Edits to a minibinder against UPF0598 protein C8orf82-like

The target, UPF0598 protein C8orf82-like from Pancrustacea, has the sequence: MLRKVFSKGVTRLFITSHSRSTQRWCSSLHKVDYEQGQSPETRVREYFYYVDHQGMLFMDDARIKNFTSCFKEKKFLQFFFSRLRMNDTERYPEFPFLSPCGRERNYIRCDDLPVVFTNLVMKNTSLGSEEHLAYGNAGEVMTLPFQPSELCMQVETGRVYHPASECVGGVGLVRSQLSIQLSTHFIFGNSEEKPPTHINWGGQEIKLSQNLVPVLQSLEQVRKFSLGLTEDDS

The starting design, an 83-residue minibinder, has the sequence: NEELIEEYEEELEEIQEQFKNFDWDSFFEILRQYFGGDDFFFDFGDFDFDFDEDNPLFQQLMEILYPYRQTQPKLNKLLKELQ

The site on the target includes a helix bearing Lys75, Phe76, Gln78, Phe79, Ser82 and Arg83. Loops supply Asp61 to Ile64, Thr68 to Phe71, Glu73 and Pro100 to Glu104, and strands add Tyr47, Tyr49 and Met59. All structures and binding effects described here are computed, and none has been measured. Each design is made from, and compared with, the best one so far, called the reference. Edits always name binder residues.

(1) Leu31Tyr lies in the binder's second helix. The starting design has no reliable pose, so no contacts can be assigned to the leucine. Compared with that design, the edit produces far tighter predicted binding, and this variant becomes the reference. Tyr31 packs on target Phe79, and the pairing of aromatic rings may help to settle the binder on the target's helix.

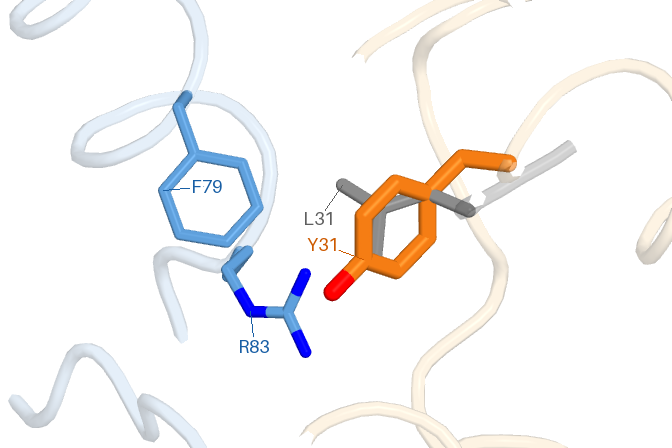
Leu31Tyr near target Phe79 and Arg83, with the old side chain gray, the new one orange and target residues blue. Throughout, dashed lines are the polar contacts of just the one model drawn; the text follows the consensus of the predictions, so the two can differ.

(2) Tyr68Phe removes the hydroxyl from a fourth-helix residue that hydrogen-bonds to the backbone of target Ser69 and packs on Phe71. In comparison to the reference, this binder shows a predicted loss of affinity and is set aside. The ring still meets Phe71, but the hydrogen bond is gone, which probably accounts for the loss.

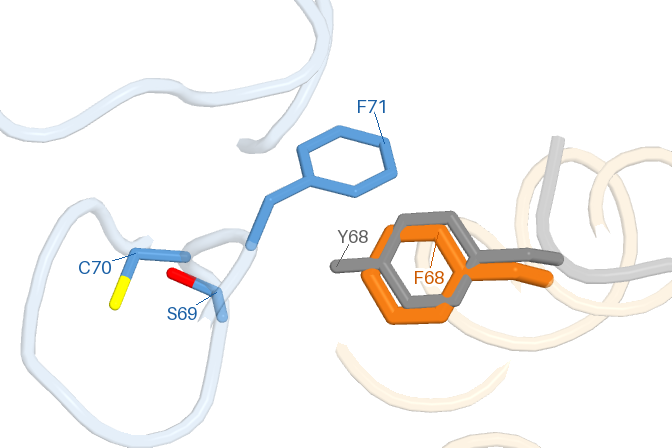
Tyr68Phe beside target Ser69, Cys70 and Phe71.

(3) Phe40Asn replaces a loop residue that rests on target Gln78 and Ser82. Versus the reference, the variant is predicted to bind about equally well, and it is not kept. Asn40 finds no stable partner, but binder Phe42 takes up Ser82, and binder Phe44 and Phe47 gain contacts. This rearrangement may offset the missing ring.

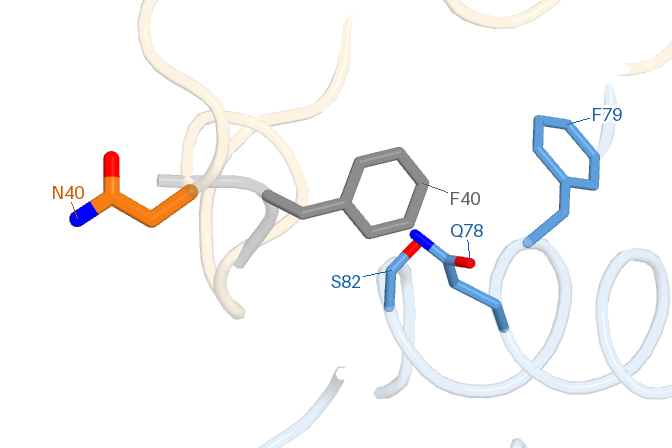
Phe40Asn with target Gln78, Phe79 and Ser82.

(4) Phe40Glu puts a negative charge in place of the same ring on target Gln78 and Ser82. Grafting it onto the reference loosens the modelled grip, and the edit is dropped. Glu40 holds no lasting contact, and binder Phe47 leaves target Pro100. The compensating contacts seen with asparagine do not appear, which may explain the difference.

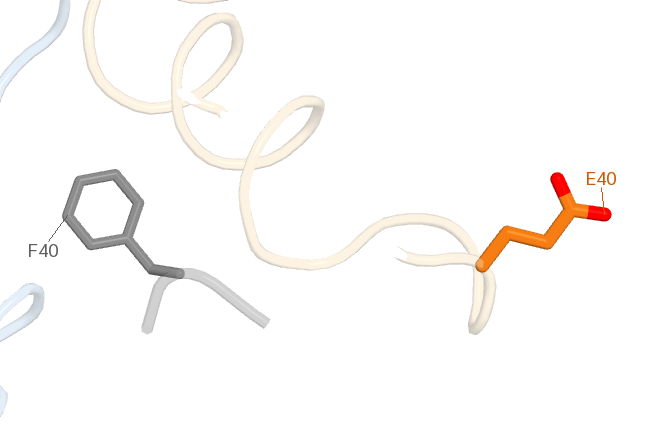
Phe40Glu, with the old binder laid onto the new pose and no target residue close enough to draw.

(5) Trp24Tyr alters a second-helix residue lying against target Glu73, Lys75 and Phe76. It produces far looser predicted binding than the reference and is discarded. The variant has no dependable pose. Tryptophan's broad double ring can cover both an aromatic neighbor and the carbon stems of charged residues, an area that tyrosine probably cannot span.

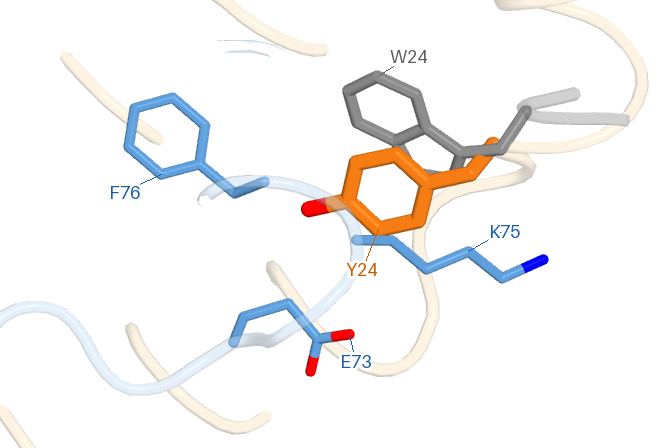
Trp24Tyr against target Glu73, Lys75 and Phe76.

(6) Gln16Leu changes a first-helix residue that only grazes the target from Cys70 to Glu73. The binder carrying it shows essentially no change in computed affinity, so the reference stands. Leu16 makes no persistent contact, suggesting that a hydrophobic side chain has little to bury at this edge of the site.

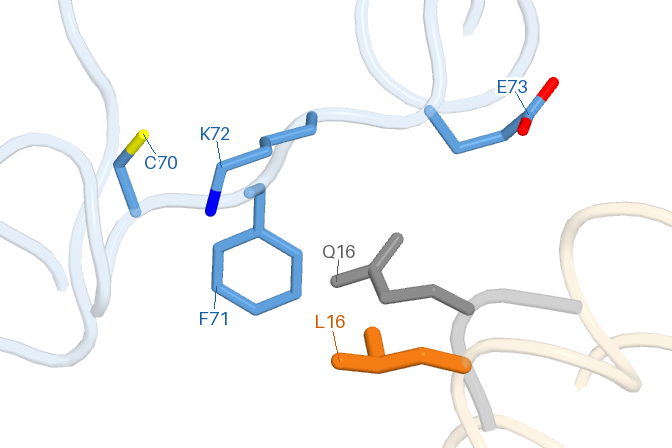
Gln16Leu near target Cys70, Phe71, Lys72 and Glu73.

(7) Tyr31Phe takes the hydroxyl off the ring that packs on target Phe79. Versus the reference, the variant is predicted to bind far worse, and tyrosine stays. As with leucine here, no reliable pose emerges, so an aromatic ring alone is evidently insufficient. The hydroxyl seems to matter, although the modelled contacts show no hydrogen bond to the target that would explain why.

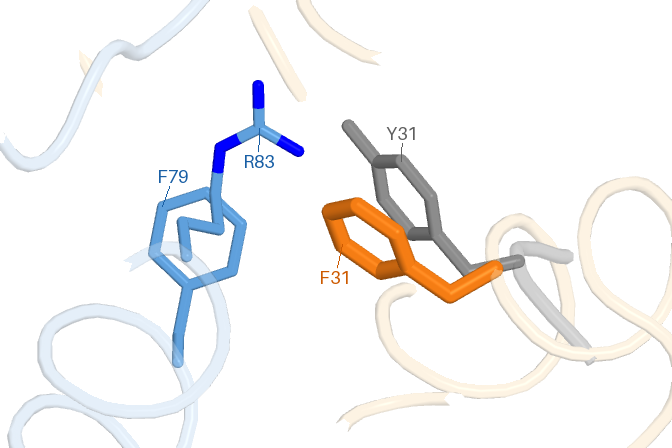
Tyr31Phe near target Phe79 and Arg83.

(8) Phe28Gln substitutes an amide for a second-helix ring seated on target Lys75, Gln78 and Phe79. The edit greatly loosens the predicted grip and is not retained. The binder can no longer be placed with confidence. A flexible, polar glutamine is presumably a poor replacement for a flat, nonpolar face against this helix.

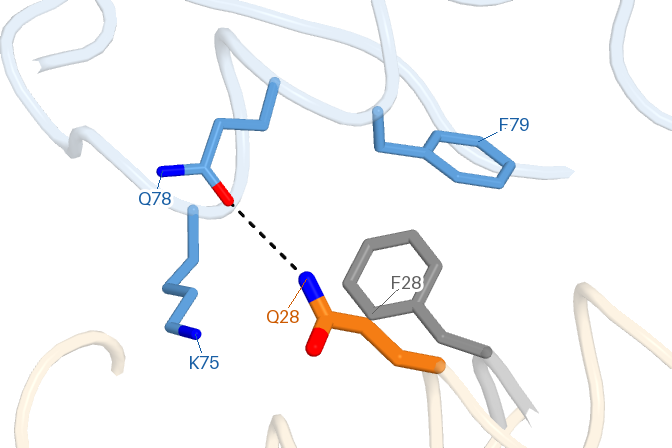
Phe28Gln with target Lys75, Gln78 and Phe79.

(9) Gln72Asn shortens a fourth-helix side chain that touches target Met59. Compared with the reference, it produces far looser modelled binding and is left behind. No trustworthy pose remains. The shorter amide may fall short of the target, and asparagine is also less suited to a helix, though neither cause is isolated.

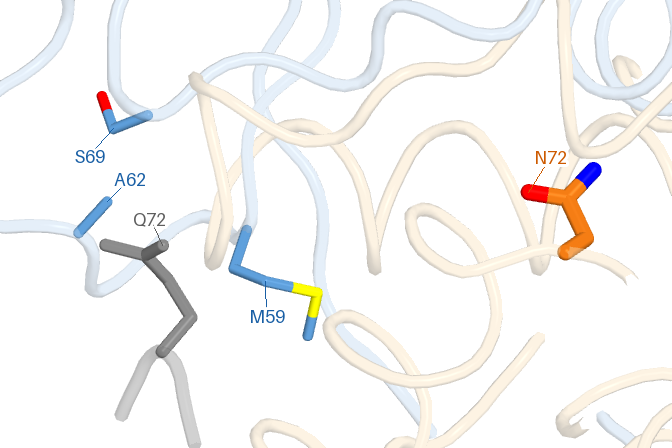
Gln72Asn laid onto the earlier design's pose, with target Met59, Ala62 and Ser69.

(10) Leu65Phe enlarges a fourth-helix residue in contact with target Phe76. This binder shows a predicted loss of affinity, and the reference keeps leucine. Phe65 reaches target Phe79 and Cys101 as well as Phe76, but the pose shifts. Binder Tyr68 gains backbone hydrogen bonds, while binder Trp24 loses target Glu73 and Phe76, and binder Phe28 loses Lys75. The extra bulk seems to pry the second helix from its seat.

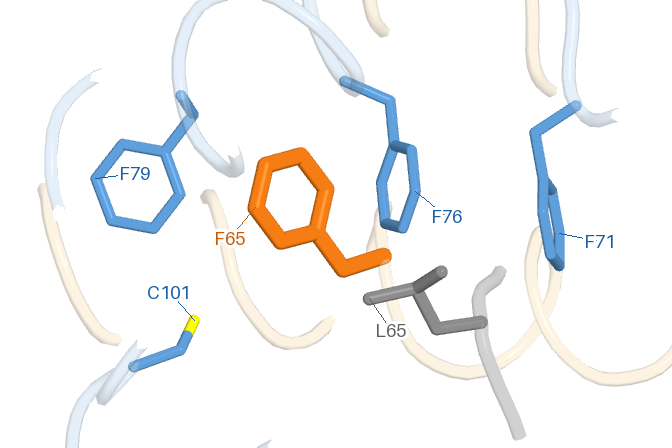
Leu65Phe among target Phe71, Phe76, Phe79 and Cys101.

(11) Phe44Tyr adds a hydroxyl to a loop residue that packs on target Ser82 and Arg83 and forms a backbone hydrogen bond with Arg85. Versus the reference, it is predicted to bind far worse and is abandoned. The pose becomes uncertain. The tip of the ring may have neither room nor a partner for a polar group.

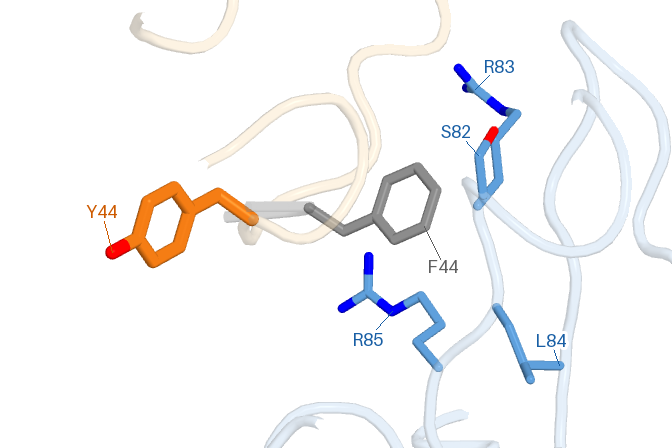
Phe44Tyr alongside target Ser82, Arg83, Leu84 and Arg85.

(12) Phe49Leu exchanges a third-helix ring resting on target Gly102 for a smaller, branched side chain. Grafting it onto the reference leaves the computed grip about the same, and it is not carried forward. Leu49 still rests on Gly102, so nonpolar cover appears to be enough here.

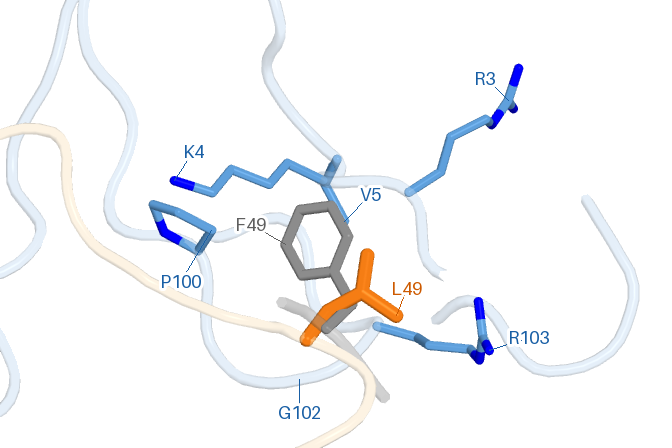
Phe49Leu near target Pro100, Gly102 and Arg103, with Arg3 to Val5 also drawn.

(13) Phe58Tyr adds a hydroxyl to a fourth-helix ring lying on target Cys101 and Gly102. It produces looser predicted binding, so the reference is unchanged. Tyr58 keeps that packing and hydrogen-bonds to the Cys101 backbone, and binder Glu53 bonds to the backbone of target Arg103. However, binder Met62 loses Cys101, and binder Asn76 loses target Ala62. The new bonds may not repay the disturbed packing.

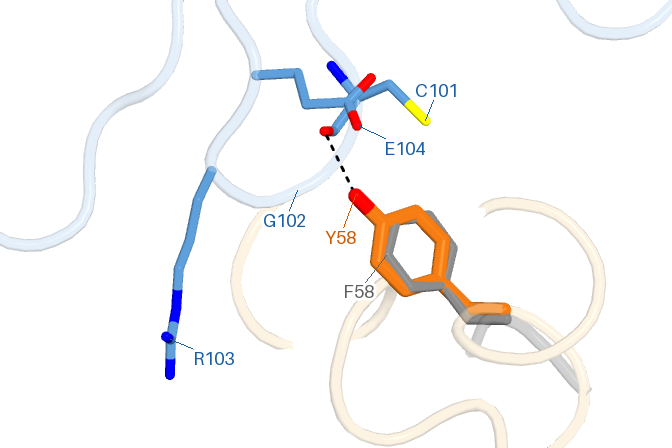
Phe58Tyr beside the target loop from Cys101 to Glu104.

(14) Phe19Ala cuts back a first-helix residue that lies against target Glu73 and Phe76. In comparison to the reference, this binder shows a large predicted loss of affinity and goes no further. It has no well-defined pose. A methyl group probably leaves bare much of the surface that the ring shares with binder Trp24.

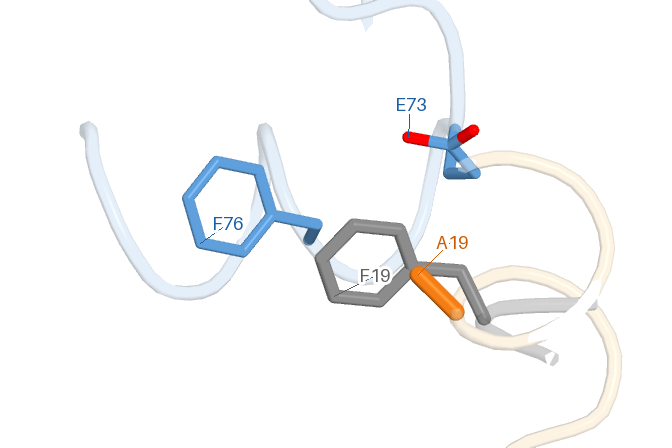
Phe19Ala with target Glu73 and Phe76.

(15) Phe40Ser places a small polar residue where the loop's ring meets target Gln78 and Ser82. Versus the reference, the variant is predicted to bind far worse and is dropped. No reliable pose is found. Since asparagine is tolerated, loss of the ring cannot be the whole cause. The loop's shape may depend on the replacement, but the contacts do not settle this.

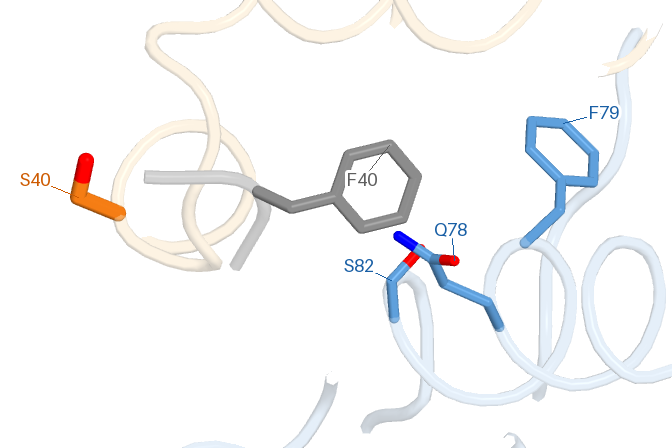
Phe40Ser laid onto the earlier design's pose, with target Gln78, Phe79 and Ser82.

(16) Gln16Asn shortens the first-helix amide that brushes target Cys70 to Glu73. Grafting it onto the reference improves the predicted grip, and this design becomes the new reference. Like leucine, Asn16 has no stable target contact. Elsewhere, binder Asn76 gains a hydrogen bond to the backbone of target Ile64 and binder Phe44 reaches target Cys167, while some other packing is lost. The benefit is probably indirect.

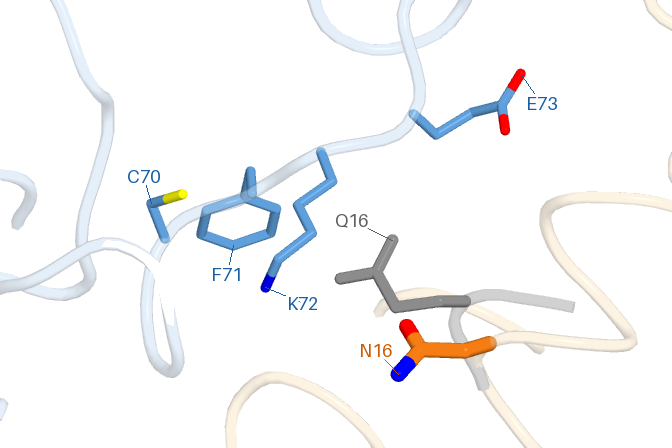
Gln16Asn near target Cys70, Phe71, Lys72 and Glu73.

(17) Asp52Ser alters a third-helix residue that forms a salt bridge with target Arg83 and both touches Gly102 and hydrogen-bonds to its backbone. Compared with the new reference, it produces far looser predicted binding and is discarded. The binder has no dependable placement. Serine lacks the charge and reach with which aspartate appears to link these two parts of the site.

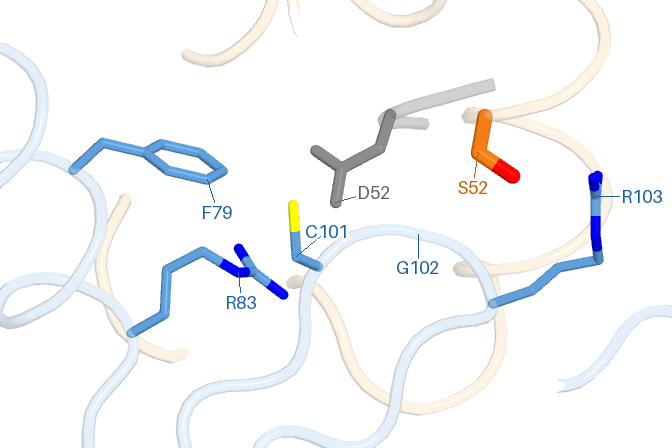
Asp52Ser with target Phe79, Arg83 and Cys101 to Arg103.

(18) Asn76Gln lengthens a fourth-helix residue that packs on target Ala62, Arg63 and Ile64 and hydrogen-bonds to the backbone of the latter two. The binder carrying it shows a predicted gain in affinity and becomes the reference. Gln76 gives up those bonds and packs on Ala62, Ile64 and Ser69, while binder Phe44 and Phe47 shed some contacts. Greater reach and glutamine's preference for helices may outweigh the losses.

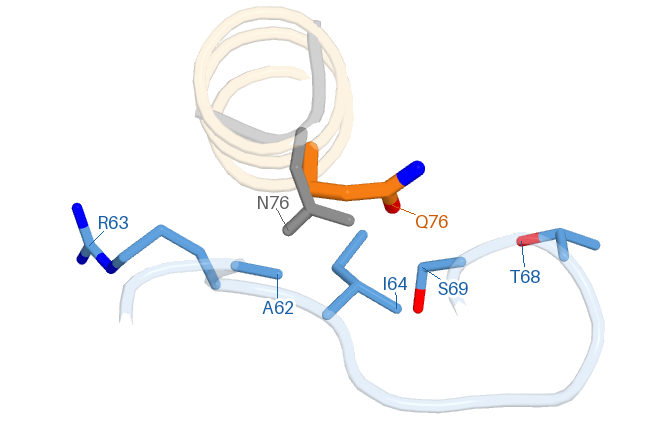
Asn76Gln among target Ala62, Arg63, Ile64, Thr68 and Ser69.

The best design overall carries Leu31Tyr, Gln16Asn and Asn76Gln. It has a confidently modelled interface and is predicted to bind far better than the starting design. Its sequence is: NEELIEEYEEELEEINEQFKNFDWDSFFEIYRQYFGGDDFFFDFGDFDFDFDEDNPLFQQLMEILYPYRQTQPKLQKLLKELQ

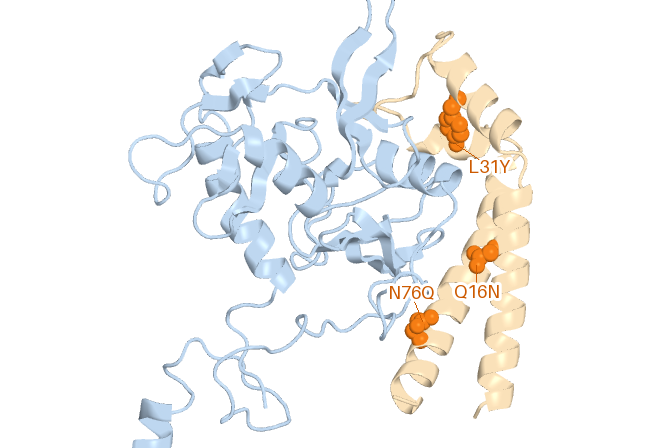
The final complex, with the target pale blue, the binder pale orange and the side chains that differ from the start as orange spheres.

The predictions favor a binder that covers the target's Glu73 to Phe79 stretch with large rings: phenylalanine at binder positions 19 and 28, tryptophan at 24 and specifically tyrosine at 31. Beside them, leucine suits position 65 better than a bulkier ring. Around target Arg83 and the Cys101 and Gly102 loop, they favor aspartate at binder position 52 and phenylalanine at 44 and 58, while 49 accepts phenylalanine or leucine.

Along the rest of the fourth helix, the preferred residues are tyrosine at 68, whose hydroxyl can reach the target backbone, and glutamine at 72 and 76. Binder Arg69 also hydrogen-bonds to target Tyr47 and Tyr49 and pairs with Glu104, although no edit tests its importance. At the rim, asparagine is favored at binder position 16 and tolerated at 40.

The changes that the predictions disfavor are shrinking the rings at 19, 24 and 28, removing the hydroxyl at 31 or 68, adding one at 44 or 58, losing the charge at 52, shortening 72, and placing serine or glutamate at 40. An added contact is not reliably a predicted gain, since it can come at the expense of neighboring ones.